Student: Which surface of the target, a bacterial acyltransferase, does this nanobody cover? Here are the sequences.

Target: MTIDCFERIAIGEGVFISKNVTIRDSDNHLMCYDGYEKTKPIMISDHVWIGMNVTILKGVTIGEGAVIAAGSVVTRDIPPHALGAGVPCRVIKTGIEWKDK

Starting nanobody: QVQLVESGGGLVQAGGSLRLSCAASGFTGIIKEQAWYRQAPGKEREWVAAIEVSGGKTRYADSVKGRFTISRDNAKNTVYLQMNSLKPEDTAVYYCNVLTKDEYGDTDLYWGQGTQVTVSA

Here is the predicted structure of the unmutated complex.
Amino acid sequence: MTIDCFERIAIGEGVFISKNVTIRDSDNHLMCYDGYEKTKPIMISDHVWIGMNVTILKGVTIGEGAVIAAGSVVTRDIPPHALGAGVPCRVIKTGIEWKDK
Amino acid sequence: QVQLVESGGGLVQAGGSLRLSCAASGFTGIIKEQAWYRQAPGKEREWVAAIEVSGGKTRYADSVKGRFTISRDNAKNTVYLQMNSLKPEDTAVYYCNVLTKDEYGDTDLYWGQGTQVTVSA
């Protein structure tokens, strides 16, 4: 797991993070468009399960109890109790639950 | 484009009932799931209930089981949330969402504007 924190990365309680996860709240370079922010905080709420080889990028909030499928690239918020998958990561189901064991 | 319009919110005393509705229009592809979330002031948005369009399977958060019922009018693409035995803790802005699937198999999640529910003691 790699955490590249340039401003703020908050991780809640009971979060399970699998192998080879990258969490990065900043870009390396500047992009030239209106409203661009090089660095935006990341928030990972309580009881989130992050699958292996997931990348979480700047400005993302992952809601309580959400699950991020392996190999996903998360570029936008994932609501609580949602299953997100893909590149870019998209919600594919809501109202999910998972257990640590 | 995609529009979701919630209605039915309001002020009600504890123990009362409200029925929320959310009409979906302007989407492409199919609707796979419709759901309700809520957000109280100063709190994170929380999942409340969902209904799968195929088969009509419903699911509820533990905090609302037995009190809330989600249902759907297929002809109108409208989802409802019947809220009974309301508690002050149910006070929140209620948001519907629609999970769609396009012709390529990609999913998208669309949110409504929210409707306020206030439950007084």
């Amino acid at each position: 797991m790699t955490i590249d924190c340039f401003e703020r990365i908050a991780i809640g309680e009971g979060v399970f993070i699998s192998k080879n996860v990258t969490i990065r709240d900043s870009d390396n370079h500047l992009m030239c468009y209106d409203g661009y922010e090089k660095t935006k905080p990341i928030m990972i709420s309580d009881h989130v399960w992050i699958g292996m080889n997931v990348t979480i990028l700047k400005g993302v909030t992952i809601g309580e109890g959400a699950v991020i499928a392996a190999g996903s690239v998360v570029t936008r918020d994932i609501p609580p109790h949602a299953l997100g998958a893909g590149v870019p990561c998209r919600v594919i189901k809501t109202g999910i639950e998972w257990k640590d064991k | 484009q995609v529009q979701l319009v919630e209605s039915g919110g309001g002020l009600v005393q504890a123990g009362g009932s409200l029925r929320l509705s959310c009409a979906a229009s302007g989407f492409t592809g199919i609707i796979k799931e419709q759901a309700w979330y809520r957000q109280a002031p100063g709190k994170e948005r929380e999942w409340v209930a969902a209904i799968e369009v195929s088969g009509g399977k419903t699911r509820y958060a533990d905090s609302v089981k037995g009190r809330f019922t989600i249902s759907r009018d297929n002809a109108k693409n409208t989802v409802y949330l019947q809220m009974n035995s309301l508690k002050p803790e149910d006070t929140a802005v209620y948001y519907c969402n629609v999970l769609t699937k396009d012709e390529y198999g990609d999913t998208d999640l669309y949110w409504g504007q929210g409707t306020q529910v206030t439950v007084s003691a």

Tutor: It covers the target's strand from R90 to T94, the following loop, the loop at P79 to H81, and an edge near S45. Numbering is sequential along each chain, not an antibody scheme. Every structure and outcome here comes from computation, with no experiment behind it.

Student: Each step mutates the nanobody's working design, the best so far. What about A50Y with D106T? A50 in CDR2 grazes the target's T94, and D106 in CDR3 rests against its R90.

Tutor: The pair is predicted to be harmless, but brings no gain, so the working design stays. Y50 hydrogen-bonds to the target's K93 and covers T94 and G95, while T106 still meets R90. The salt bridge to K93 shifts from the binder's E52 to its E33, so gains and losses may cancel.

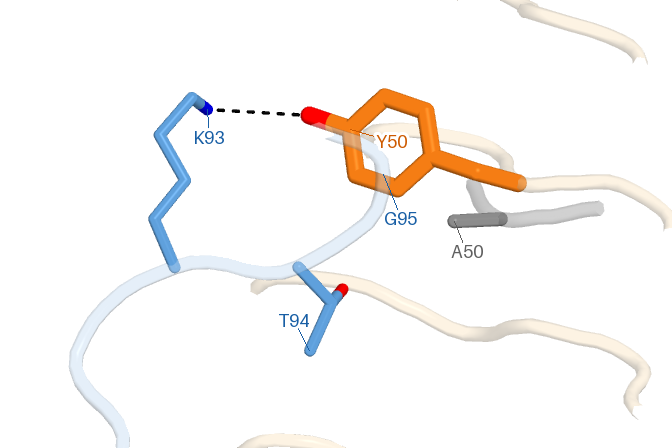
A50Y beside target K93, T94 and G95, with the old side chain gray, the new one orange and target residues blue. The close-ups each come from a single predicted structure, whose polar contacts are dashed; some don't hold up in repeat predictions, and the text doesn't count them.

Student: And Q34T in CDR1 with Y104D in CDR3? Neither original residue has a lasting target contact.

Tutor: Predicted affinity is essentially unchanged, and neither is kept. The replacements also stay clear of the target, which probably explains it.

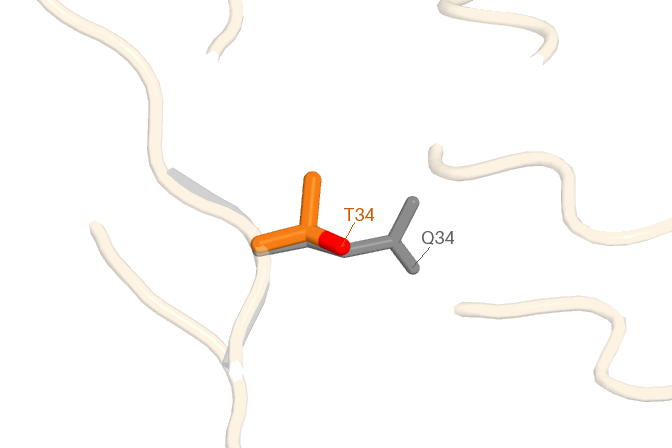
Q34T, with no target residue near enough to draw.

Student: What of L99I and L109Q in CDR3? L99 lies against the target's V91 and I92, and L109 against P79 and V91.

Tutor: Predicted affinity falls, so both leucines stay. I99 trades I92 for K93, Q109 loses P79, and the binder's T107 loses its hydrogen bond to the V91 backbone. Polar glutamine may suit this greasy patch poorly, though either mutation could be responsible.

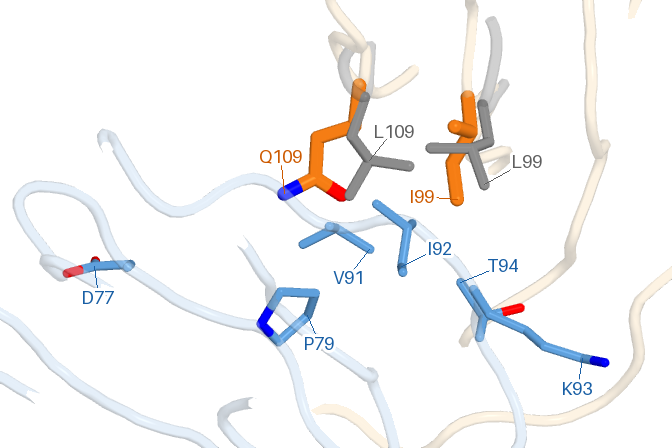
L99I and L109Q with target P79, V91, I92 and K93.

Student: Suppose R59K accompanies L99P. R59 in CDR2 hydrogen-bonds to the target's backbone at T94 and G95, and L99 covers V91 and I92.

Tutor: That is predicted to be very harmful, and is dropped. No reliable binding arrangement emerges, so there are no new contacts to read. Lysine lacks arginine's broad hydrogen-bonding group, and proline may distort the base of CDR3.

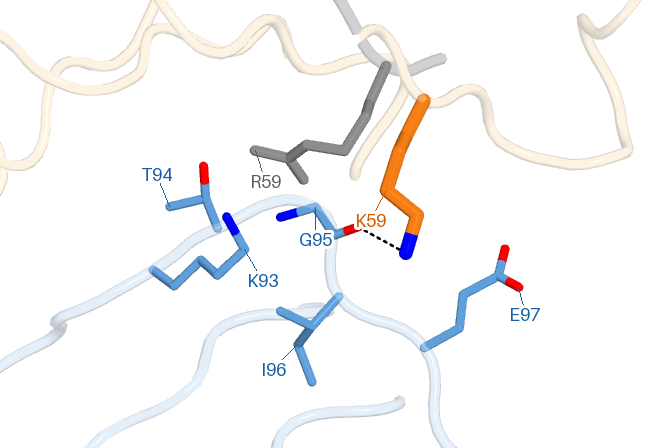
R59K near target K93, T94, G95 and E97.

Student: How about E52S with L99G? E52 in CDR2 forms a salt bridge with the target's K93, beside L99's patch on V91 and I92.

Tutor: Predicted affinity falls steeply, and the working design stands. The nanobody's placement becomes uncertain. Removing a charge partner and a hydrophobic side chain together plausibly leaves too little grip on the strand.

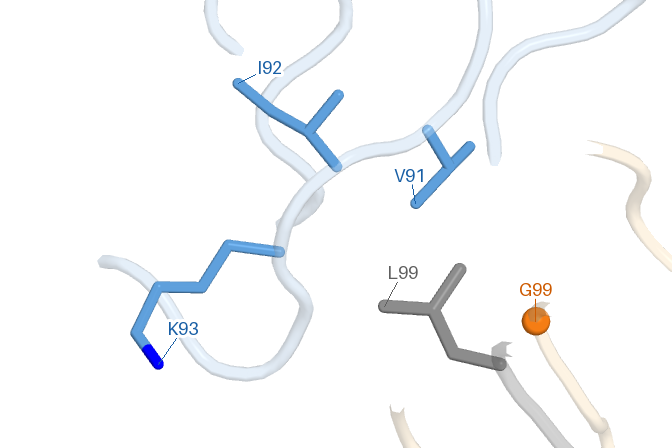
L99G beside target V91, I92 and K93.

Student: In CDR1, E33 hydrogen-bonds to the side chain and backbone of the target's T94, which A35 only brushes. What do E33D and A35M do?

Tutor: They are expected to reduce affinity and are set aside. The shorter D33 keeps only the side-chain bond, and M35 presses against T94. The binder's W47 and R59 lose their hydrogen bonds to T94, perhaps because methionine crowds the site.

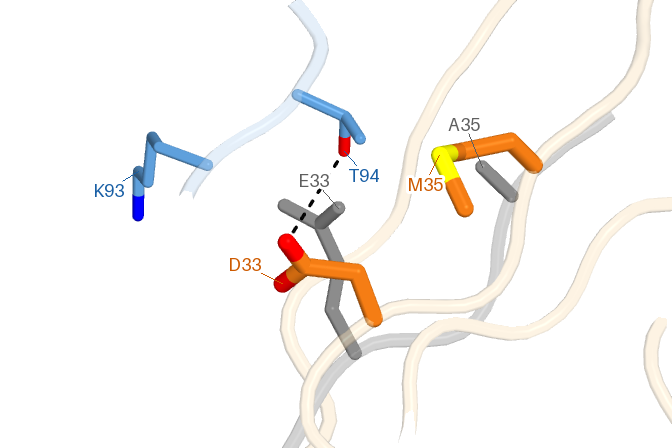
E33D and A35M next to target K93 and T94.

Student: And E33S with D106Y? Again, E33 bonds to the target's T94 and D106 leans on R90.

Tutor: This step is predicted to be helpful, and both mutations enter the working design. S33 hardly reaches T94, Y106 only skims R90, and the binder's W47 loses its bond to T94. The binder's R59 no longer sits near the similarly charged K93, but the contacts don't really explain the gain.

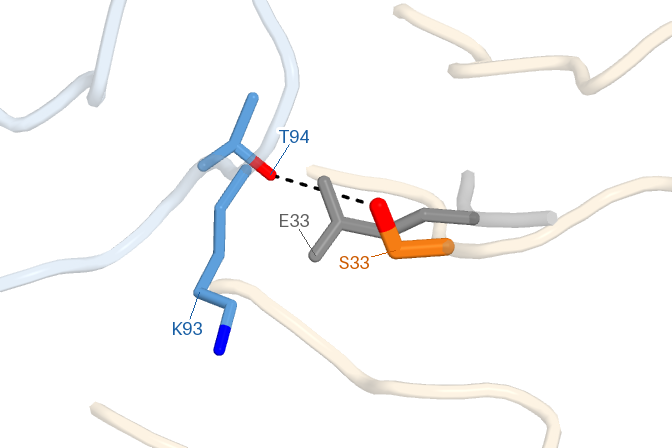
E33S next to target K93 and T94.

Student: What happens with L99K and D108R? L99 covers the target's V91 and I92, and D108 in CDR3 makes a salt bridge with R90.

Tutor: A large fall in affinity is predicted, with no dependable docking, so neither is adopted. Lysine would bring charge to a hydrophobic patch, and R108 would face another arginine. Either could be costly.

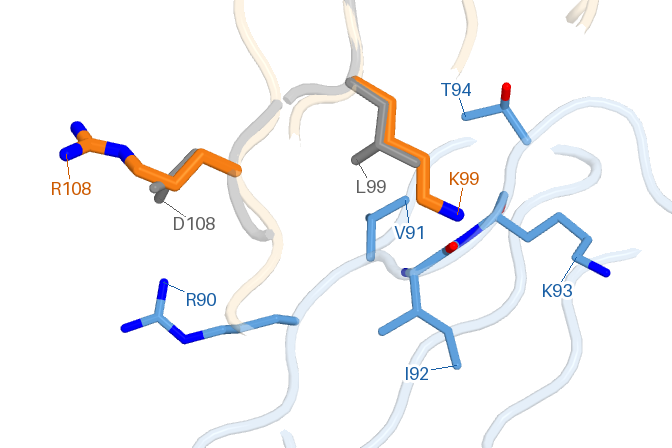
L99K and D108R overlaid on the working design's pose, with target R90 through T94.

Student: Now K32M and E52D. In this working design, K32 in CDR1 hydrogen-bonds to the target's I92 backbone, and E52 is only just in reach of K93.

Tutor: Predicted affinity rises, and both are carried forward. M32 has no steady target contact, while D52 forms a salt bridge with K93. The shorter acid may hold its charge in a better place, although removing the binder's lysine near a positive surface could also help.

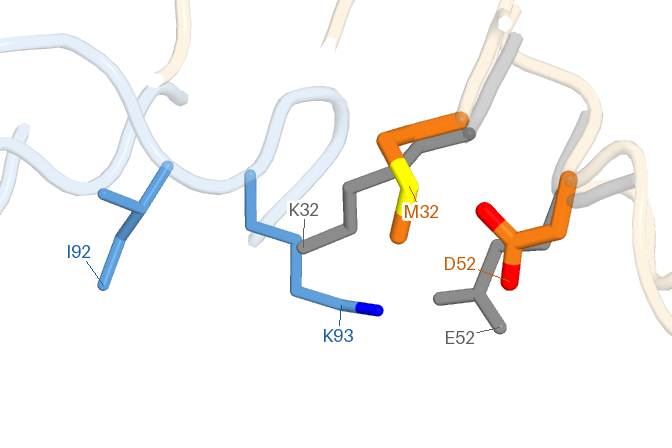
E52D and K32M with target I92 and K93.

Student: What if S33E and Y106D restore the starting residues? S33 grazes the target's T94, and Y106 now lies against R90.

Tutor: The reversal is predicted to be harmful, so S33 and Y106 remain. E33 regains its hydrogen bonds to T94, but D106 loses hold of R90, and the binder's E44 leaves the target's M43. Tyrosine stacking against arginine may be worth more than those bonds, though the positions never change separately here.

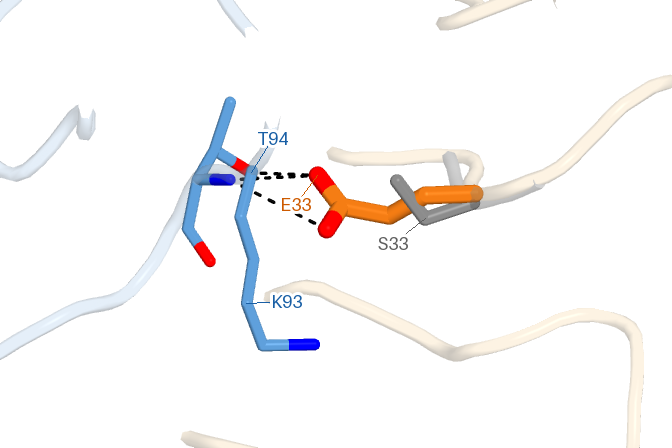
S33E beside target K93 and T94.

Student: How do R59Y and Y106S fare? R59 bonds to the target's backbone at T94 and G95, and Y106 rests on R90.

Tutor: They are expected to reduce affinity greatly and are discarded. Y59 hydrogen-bonds to K93 instead of that backbone, and S106 scarcely meets R90. Both ends of the strand probably lose support.

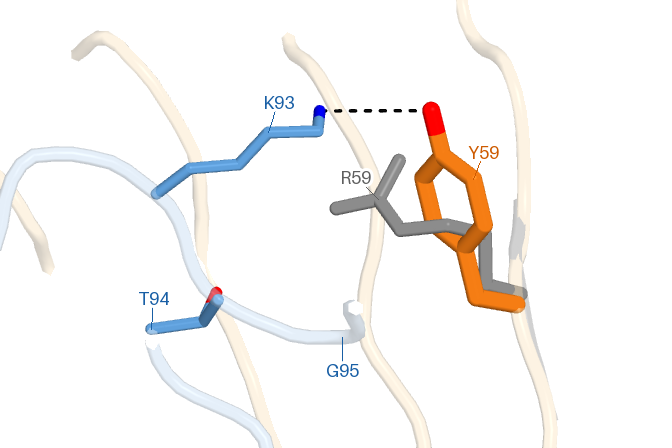
R59Y with target K93, T94 and G95.

Student: Consider L99I with L109F. These leucines cover the target's V91 and I92, and P79 and V91, respectively.

Tutor: Predicted affinity falls, leaving the working design as it is. Both replacements keep those partners, and I99 adds K93. However, the binder's T107 loses its bond to the V91 backbone, and its E44 leaves M43. Shape seems to matter here as well as hydrophobicity.

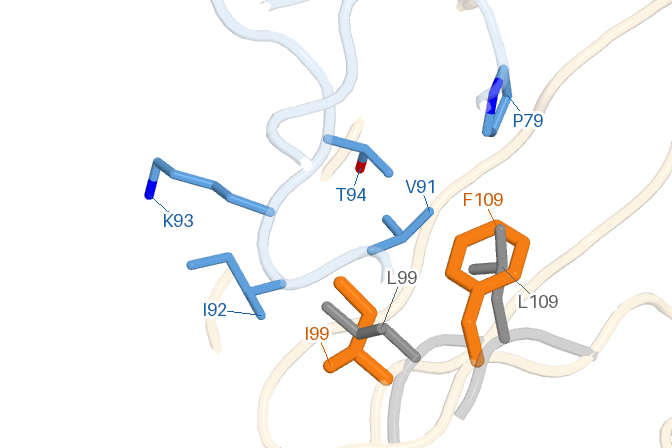
L99I and L109F among target P79, V91, I92 and K93.

Student: And L99V with L109K, replacing the same leucines around the target's P79, V91 and I92?

Tutor: That is predicted to be severely harmful, and the leucines are retained. The complex has no trustworthy arrangement. Valine may be too short to fill the space, and lysine puts charge against a nonpolar surface.

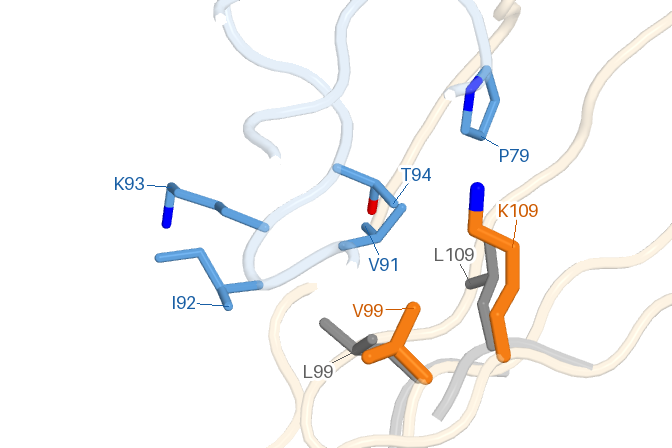
L109K and L99V overlaid on the working design's pose, with target P79, V91 and I92.

Student: What about A50I and L99Q? A50 lightly brushes the target's T94 and G95, while L99 sits on V91 and I92.

Tutor: Predicted affinity falls sharply, so neither is taken up. Again the nanobody finds no convincing placement. Polar glutamine may fit the hydrophobic patch badly. Bulk alone at position 50 is a weak explanation, since tyrosine is tolerated there in an earlier step.

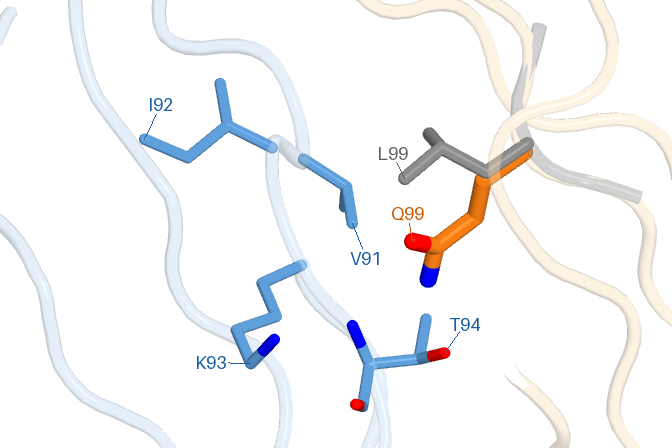
L99Q overlaid on the working design's pose, with target V91 through T94.

Student: Take R59P with T107V. R59 bonds to the target's backbone at T94 and G95, and T107 in CDR3 to R90 and the V91 backbone.

Tutor: The pair is expected to reduce affinity substantially and is rejected. P59 merely rests against G95, and V107 only skims R90, V91 and I92. Neither side chain can donate a hydrogen bond, and the lost bonds likely held the nanobody in register.

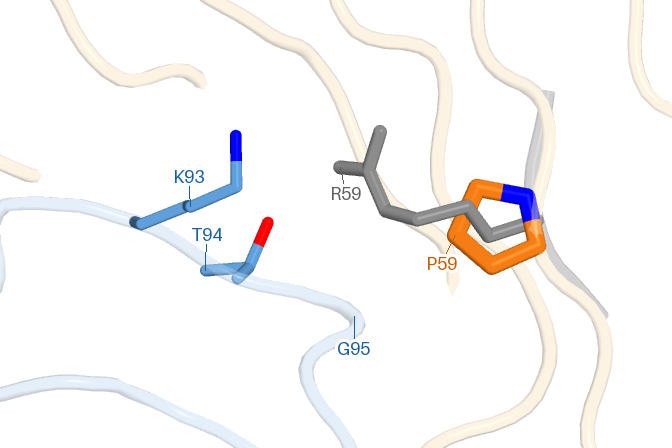
R59P beside target K93, T94 and G95.

Student: What follows from D52G and L109M? D52 pairs with the target's K93, and L109 covers P79 and V91.

Tutor: Predicted affinity falls a long way, and the working design is unchanged. M109 keeps both partners, but G52 loses the salt bridge. The binder's R59 gives up its bond to the T94 backbone and pairs with the target's E97. That points toward D52G, without isolating it.

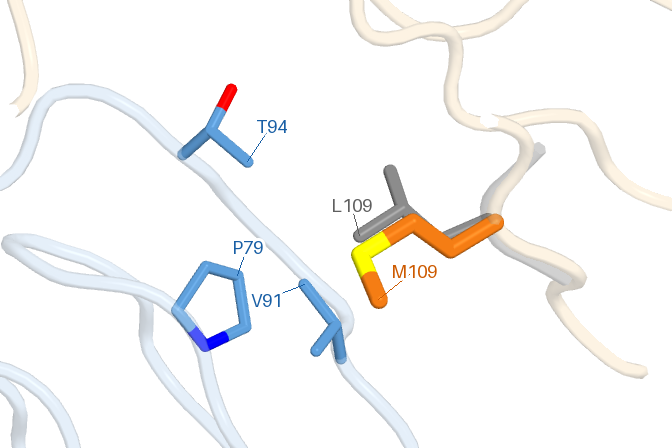
L109M with target P79, V91 and T94.

Student: And A50H with L99I? A50 just reaches the target's T94 and G95, and L99 lies over V91 and I92.

Tutor: They are predicted to be strongly harmful and are not kept. Yet H50 hydrogen-bonds to T94 and contacts G95, and I99 adds K93, while the binder's E44 leaves M43. These contacts don't account for so large a loss, though every step containing L99I fares worse.

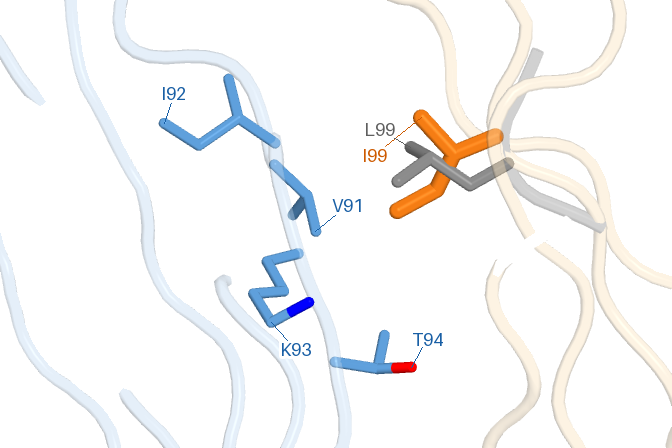
L99I beside target V91, I92, K93 and T94.

Student: Which design comes out best overall?

Tutor: The one carrying K32M, E33S, E52D and D106Y. Its predicted affinity exceeds the starting design's, with moderate confidence in the modelled interface.

Final nanobody: QVQLVESGGGLVQAGGSLRLSCAASGFTGIIMSQAWYRQAPGKEREWVAAIDVSGGKTRYADSVKGRFTISRDNAKNTVYLQMNSLKPEDTAVYYCNVLTKDEYGYTDLYWGQGTQVTVSA

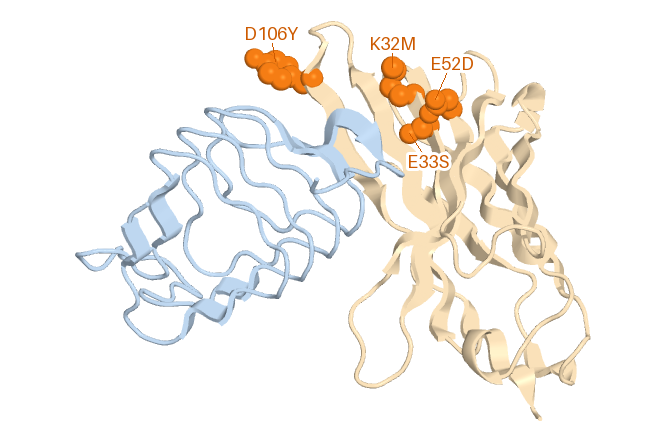
The whole final complex, with the target pale blue, the binder pale orange and side chains that differ from the start as orange spheres.

Student: So what does this target want from a binder?

Tutor: The predictions favor leucines at binder positions 99 and 109, over the target's P79, V91 and I92. They favor hydrogen bonds to the target's backbone from T107 and R59, and acids facing its positive residues: D52 for K93 and D108 for R90. Tyrosine at 106 is preferred together with serine at 33, and methionine at 32 together with D52. The framework's Y37, W47 and W111 cover the target's P79 to H81 loop and E44 meets S45, though no step tests them.

The predictions argue against charged, polar or reshaped side chains in place of those leucines, against removing the acids or backbone bonds, and against adding contacts at T94 for their own sake. Because the mutations come in pairs, each single-position preference remains an inference.